Target, a type II toxin-antitoxin system RelE/ParE family toxin from Planctomycetia (possibly one domain of it): MFEYEWLEPILDKLTRIYVSLDVPSRDRMAGAVEGFNARLASEPLDVGESRVGGYRVAFVSVLMITFHVNLTTRRVRVTDVIRFGR

Starting design, a 66-residue minibinder: EDLFPDIMEFIARVLRRKNTPALREAAARALSVYKKYLANGGKATPELQEEMFEALKDFLRKRYNQ

The two are predicted to dock like this:
């Protein structure tokens, strides 16, 4: 129902994180991101925790993902991703 | 130590579960870079590393963006 998009700079960051992981972690992260995208498409307001301005934050595998939900246009934009934890 | 074989294995695993024309096209791009890597004696130059990074990003774009 919602259309979602990973912005190009964020795909760049995701790729950098991916190459930094060992093989099993890469597989787990990739699968978790697939599940996250599916949830964004169907029920983005149930994903993560609300922030100001329509932004939400979710923890997905080793990632902290920030995204914006526009209820009027029914679009979700992934606006940041960082490797969670140290 | 070399990410190229690992990246190619990842792409192959994805294609076994989800095989669309867009994903095959992106995989072909990565394979082209991998062939250059093998022709270079399995040594990743900075240029090849950048080419593979862009190919992997393109693959992830096609897997995750609709």
């Amino acid at each position: 129902m919602f259309e979602y998009e990973w912005l190009e700079p964020i795909l760049d960051k995701l790729t950098r994180i991916y190459v930094s992981l060992d093989v099993p972690s890469r597989d787990r992260m990739a699968g978790a991101v697939e599940g996250f995208n599916a949830r964004l498409a169907s029920e983005p307001l149930d994903v993560g925790e609300s922030r100001v301005g329509g932004y939400r934050v979710a923890f997905v595998s080793v990632l902290m993902i920030t995204f914006h939900v526009n209820l009027t246009t029914r679009r979700v934009r992934v606006t940041d991703v960082i490797r969670f934890g140290r | 130590e070399d990410l190229f074989p690992d990246i190619m294995e990842f792409i192959a695993r994805v294609l076994r579960r989800k095989n669309t024309p867009a994903l095959r096209e992106a995989a072909a791009r990565a394979l082209s870079v991998y062939k250059k890597y093998l022709a270079n004696g399995g040594k990743a130059t900075p240029e090849l590393q950048e080419e593979m990074f862009e190919a992997l990003k393109d693959f992830l774009r096609k897997r995750y963006n609709q």

The site covers helical stretches of the target from E8 to N37, plus strand residues Y4, E5 and W6. It mixes hydrophobic side chains such as L11, L14, Y18 and V33 with the acids E8, D12, D27 and E34 and the bases R16 and R26. The binder meets it mainly with helices 1 and 3.

Structures and outcomes here are a model's in silico predictions, not measurements. Each variant is built on the current lead, the best design so far, and compared with it.

## Variant 1: position 65

Changing N to D at position 65 is predicted to be deleterious. The binder's N65 rests against target W6 and hydrogen bonds to its backbone. Aspartate has a similar shape, but it cannot donate a hydrogen bond and brings negative charge near target E5. Either could matter, though the model cannot place this variant reliably. The starting design remains the lead.

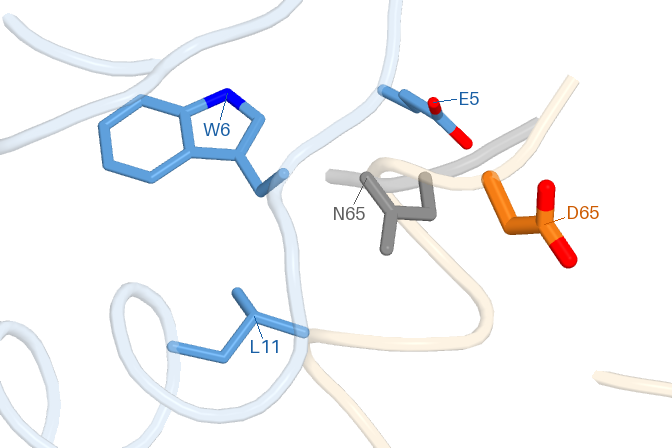
N to D at position 65 beside target E5, W6 and L11, with the old side chain in gray, the new one in orange and target residues in blue. Each close-up shows one of several predicted models, with close polar atoms joined by dashes; the text goes by what most predictions agree on, which may be fewer bonds.

## Variant 2: positions 53 and 60

With F to Y at position 53 and L to Q at position 60, the design is predicted to bind much worse. In the lead, F53 lies against target D12, T15 and R16, and L60 against T15. Both edits make this face of helix 3 more polar, which may be costly where it is buried. No dependable pose emerges, and the edits cannot be judged separately. Both are dropped.

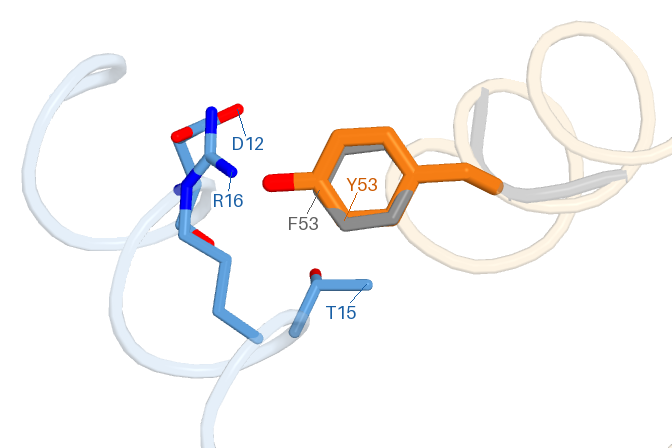
F to Y at position 53 near target D12, T15 and R16, with the variant laid onto the lead's pose.

## Variant 3: position 57

K to R at position 57 is predicted to be deleterious. The binder's K57 forms salt bridges with target E8 and D12 while fitting against L11 and T15. Arginine keeps the charge, so its longer reach and broader tip are the likelier problem, although the variant's placement is too uncertain to tell. Lysine stays.

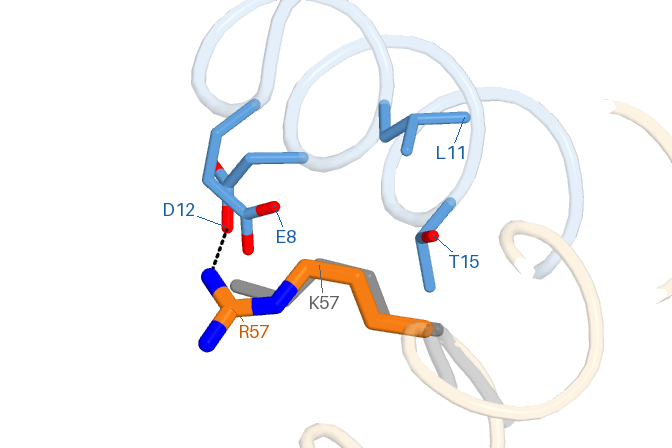
K to R at position 57 among target E8, L11, D12 and T15.

## Variant 4: position 61

The design is predicted to bind worse after R to H at position 61. The lead's R61 pairs with target E8 and leans on L11. Histidine is shorter and mostly uncharged at neutral pH, so it probably cannot fill the same role. The model settles on no clear binding arrangement, and arginine is retained.

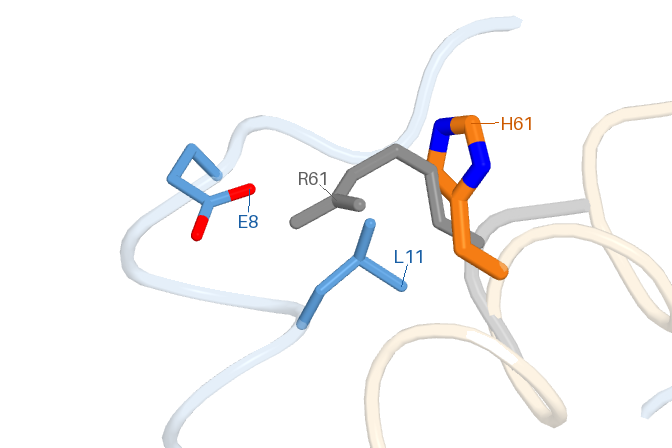
R to H at position 61 beside target E8 and L11.

## Variant 5: position 57

K to E at position 57 is predicted to be strongly deleterious. This puts an acid where the binder's lysine paired with target E8 and D12. There is no trustworthy pose to inspect, but repulsion would explain why it fares so badly. Together with the arginine result, it suggests that both charge and shape matter here. The lead is unchanged.

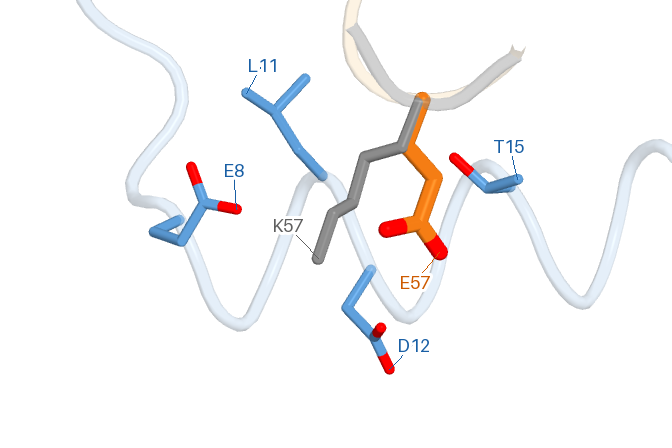
K to E at position 57 near target E8, L11, D12 and T15, with the variant laid onto the lead's pose.

## Variant 6: positions 13 and 61

Combining R to E at position 13 with R to E at position 61 gives a design predicted to bind worse. The binder's R13 normally pairs with target D27, and R61 with target E8. Each reversal would set an acid opposite an acid, and the complex is no longer modelled with confidence. How much each contributes is unknown, and neither is kept.

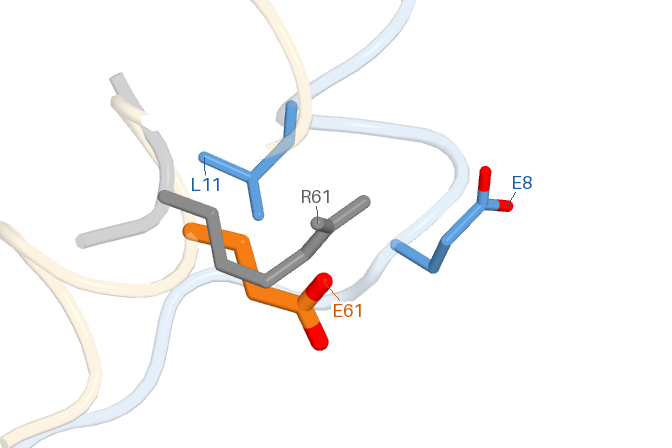
R to E at position 61 beside target E8 and L11.

## Variant 7: position 53

F to V at position 53 is predicted to be strongly beneficial. The phenylalanine lay against target D12, T15 and R16, whereas valine touches R16 and V19. Elsewhere, binder L3 reaches target V19 and binder E50 gains a salt bridge with target R16. Binder F10, R17 and L60 lose their hold on target Y18, E34 and T15, respectively.

Such scattered changes suggest that removing a bulky ring from a rather polar patch lets the binder settle differently. This variant becomes the current lead.

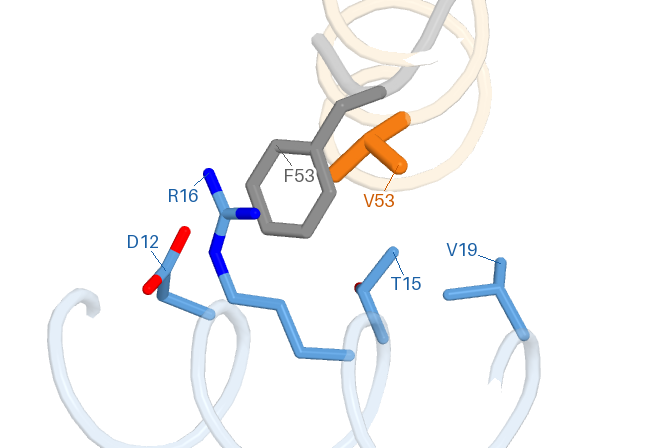
F to V at position 53 with target D12, T15, R16 and V19.

## Variant 8: position 64

Y to F at position 64 yields a design predicted to bind much worse. Either ring nestles against target W6, L14 and V33, so the contacts do not explain the drop. The missing hydroxyl may matter, since Y64 hydrogen bonded to the backbone of target A30 in the starting design, but that bond is not seen in the current lead. Tyrosine stays.

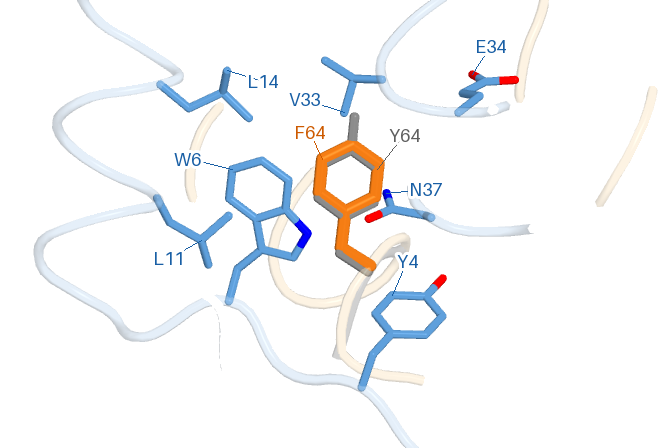
Y to F at position 64 among target Y4, W6, L14 and V33.

## Variant 9: position 63

R to L at position 63 is predicted to be highly deleterious. The binder's R63 forms a salt bridge with target E34, while leucine finds no lasting partner. Binder R17 picks up E34 instead, and V53 slips off target V19. In this setting, the replacement salt bridge apparently does not cover the losses. The edit is set aside.

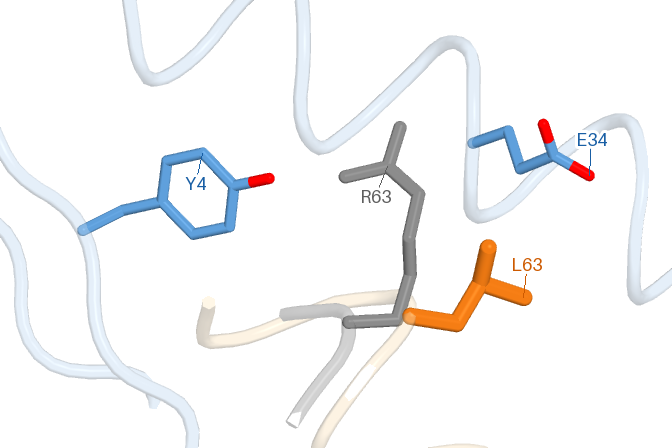
R to L at position 63 near target Y4 and E34.

## Variant 10: positions 60 and 64

Together, L to F at position 60 and Y to F at position 64 are predicted to be neutral. The binder's L60 only grazes target L11 and T15, whereas F60 sits against T15 and Y18. F64 keeps the ring contacts with target W6, L14 and V33 and adds a backbone hydrogen bond to Y4. Binder R17 gains target E34, while V53 loses target V19 and N65 no longer rests against target W6.

The position 64 edit alone was strongly unfavorable, so F60 appears to compensate, plausibly by filling space that leucine leaves open. With no net gain, the lead stands.

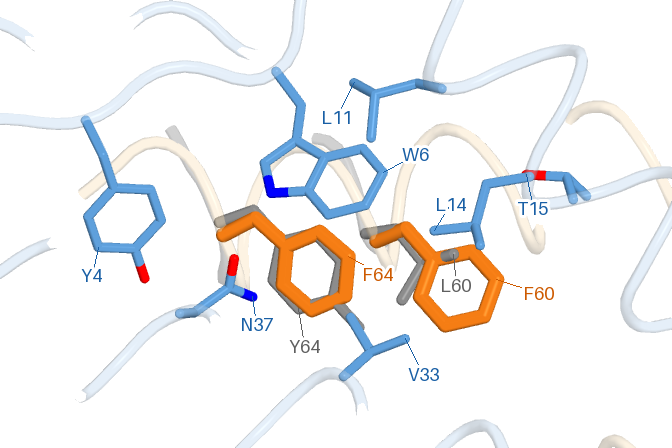
L to F at position 60 and Y to F at position 64, with target W6, L11, L14, T15 and V33.

## Variant 11: position 49

With Q to L at position 49, the design is predicted to bind far worse. Neither side chain makes sustained contact with the target, so the interface offers no explanation. An effect on the binder's own helix 3 is possible but not shown. Glutamine is retained.

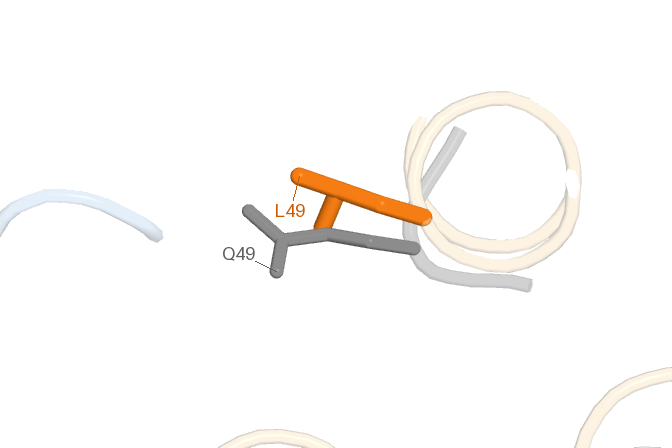
N-to-C position 49 of the binder changed from Q to L, with no target residue close enough to draw.

## Variant 12: position 65

N to E at position 65 is predicted to be strongly deleterious. The lead's N65 touches target E5 and W6 and hydrogen bonds to the W6 backbone, but glutamate merely brushes Y4. Binder E50 and V53 also let go of target R16, and V53 of V19. New contacts from helix 1 to target Y18 and E34 do not make up for this.

Both acids have now fared poorly here, suggesting that this strand edge prefers a neutral hydrogen bond donor. Asparagine stays.

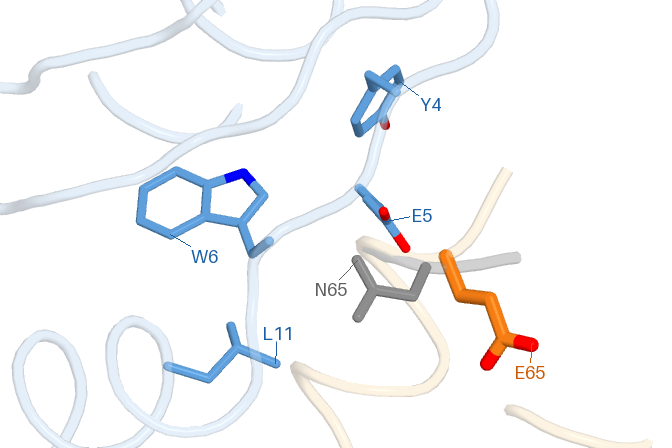
N to E at position 65 beside target Y4, E5 and W6.

## Variant 13: position 3

After L to Q at position 3, the design is predicted to bind much worse. The lead's L3 lies against target V19 and R26. A polar amide is probably a poor substitute on that hydrophobic contact, though no reliable pose is available to confirm it. The edit is discarded.

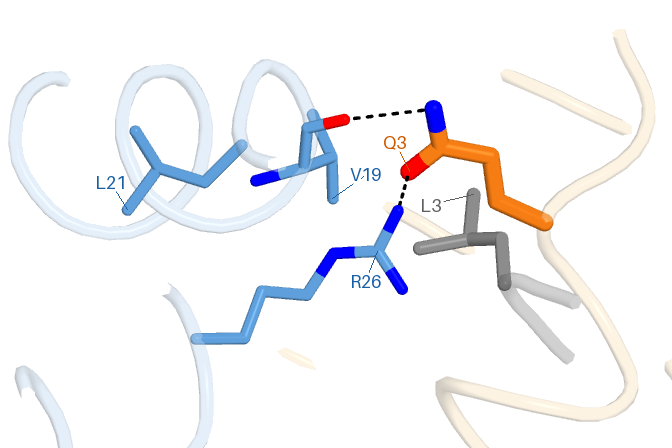
L to Q at position 3 near target V19, L21 and R26.

## Variant 14: positions 6 and 50

D to N at position 6, paired with E to D at position 50, is predicted to be neutral. The binder's D6 forms a salt bridge with target R26 but also sits near the like-charged D27. Asparagine hydrogen bonds to both and touches V23. Meanwhile, the shorter D50 loses the salt bridge to target R16, and V53 also parts from R16.

A gain at one position may offset a loss at the other, or both may matter little. The current lead holds.

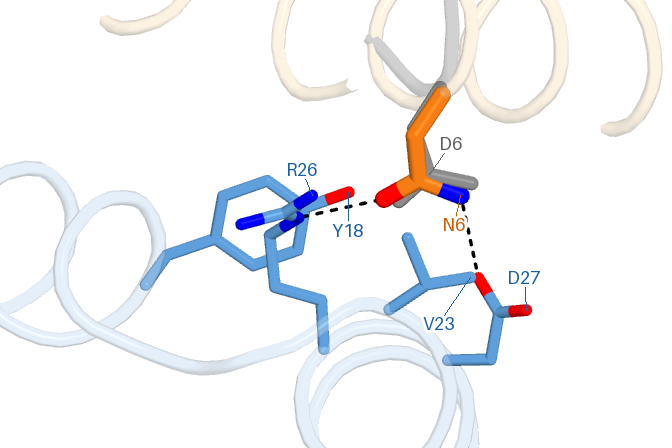
D to N at position 6 with target Y18, V23, R26 and D27.

## Variant 15: positions 56 and 60

L to A at position 56 together with L to N at position 60 is predicted to be severely deleterious. The binder's L56 covers target T15 and Y18, with L60 lightly touching L11 and T15. Shrinking one and making the other polar likely weakens the hydrophobic middle of the interface. The model finds no convincing pose, and the loss cannot be assigned to either edit. Neither is carried forward.

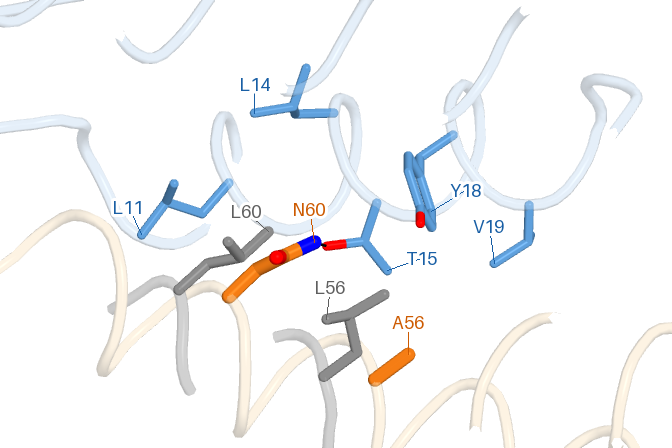
L to A at position 56 and L to N at position 60, facing target L11, L14, T15, Y18 and V19.

## Variant 16: position 6

D to E at position 6 produces a design predicted to bind far worse. Despite keeping the charge, the longer side chain loses the salt bridge to target R26 and rests against V23 instead. Binder R17 gains target E34, and V53 loses target V19. Since the similarly sized asparagine was tolerated in variant 14, length may matter more than charge here. Aspartate stays.

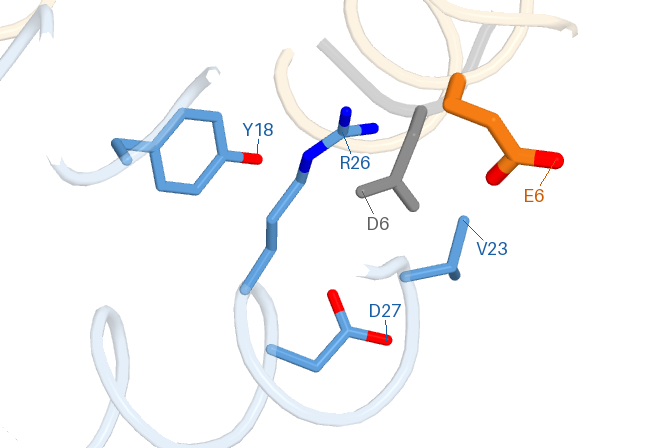
D to E at position 6 with target Y18, V23, R26 and D27.

## Variant 17: positions 60 and 63

L to F at position 60 with R to L at position 63 is predicted to be beneficial. F60 replaces leucine's glancing contact with a fuller fit against target T15 and Y18. L63 only skims target E34, whose salt bridge passes to binder R17. Binder F10 regains target Y18, and Y64 hydrogen bonds to the backbone of target A30. In exchange, V53 loses target V19 and Y64 loses target W6.

The position 63 edit alone was strongly unfavorable, even with the R17 salt bridge, so adding F60 is what turns the result around. F60 was never tried by itself, so whether L63 helps alongside it is unknown. Both edits are kept in the new lead.

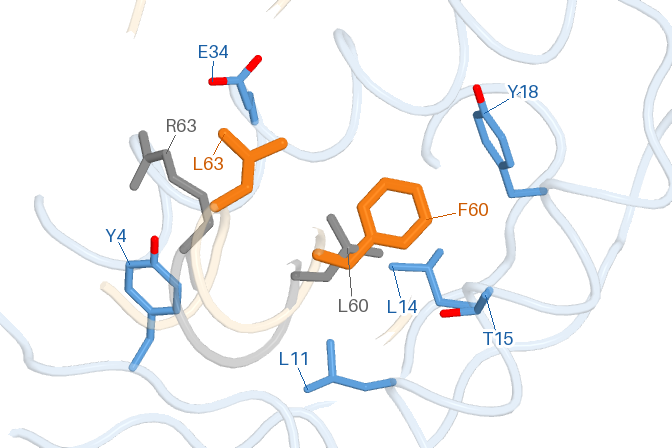
L to F at position 60 and R to L at position 63, with target L11, T15, Y18 and E34.

## The resulting design

The best design overall carries F to V at position 53, L to F at position 60 and R to L at position 63. It has a confidently modelled interface and is predicted to bind far better than the starting design.

Final sequence: EDLFPDIMEFIARVLRRKNTPALREAAARALSVYKKYLANGGKATPELQEEMVEALKDFFRKLYNQ

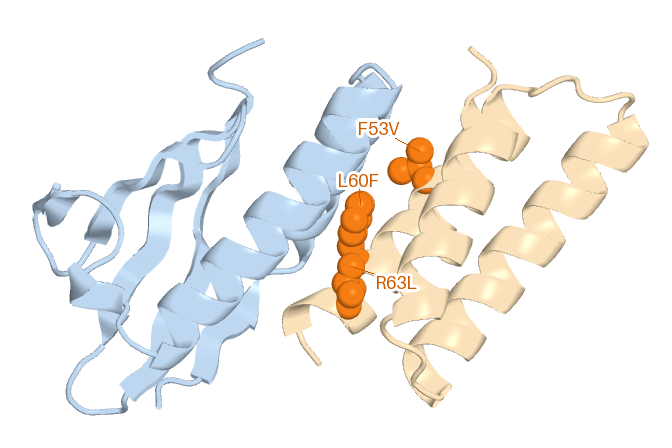
The whole final complex, with the target in pale blue, the binder in pale orange and side chains that differ from the start as orange spheres.

## What this target wants

The predictions favor a hydrophobic center, with binder L56 and F60 over target T15 and Y18, and binder F10 against Y18 and A30. Position 53 does better with a small valine than an aromatic ring, and position 3 prefers leucine against target V19. Near the end of helix 3, tyrosine at 64 fits against target L14 and V33, while the neutral amide of N65 meets the W6 backbone.

Around that center, the predictions favor complementary charges with the appropriate reach. Binder K57 and R61 serve the target's E8 and D12 patch, R13 meets D27, R17 meets E34, and E50 meets R16. Position 6 suits a short polar side chain facing target R26.

The modelled results argue against acids at 57, 61 and 65, polar replacements at the hydrophobic contacts, and removing R63 or the Y64 hydroxyl without F60 in place. Even edits that preserve charge, as at 6 and 57, or sit away from the target, as at 49, can carry a predicted cost.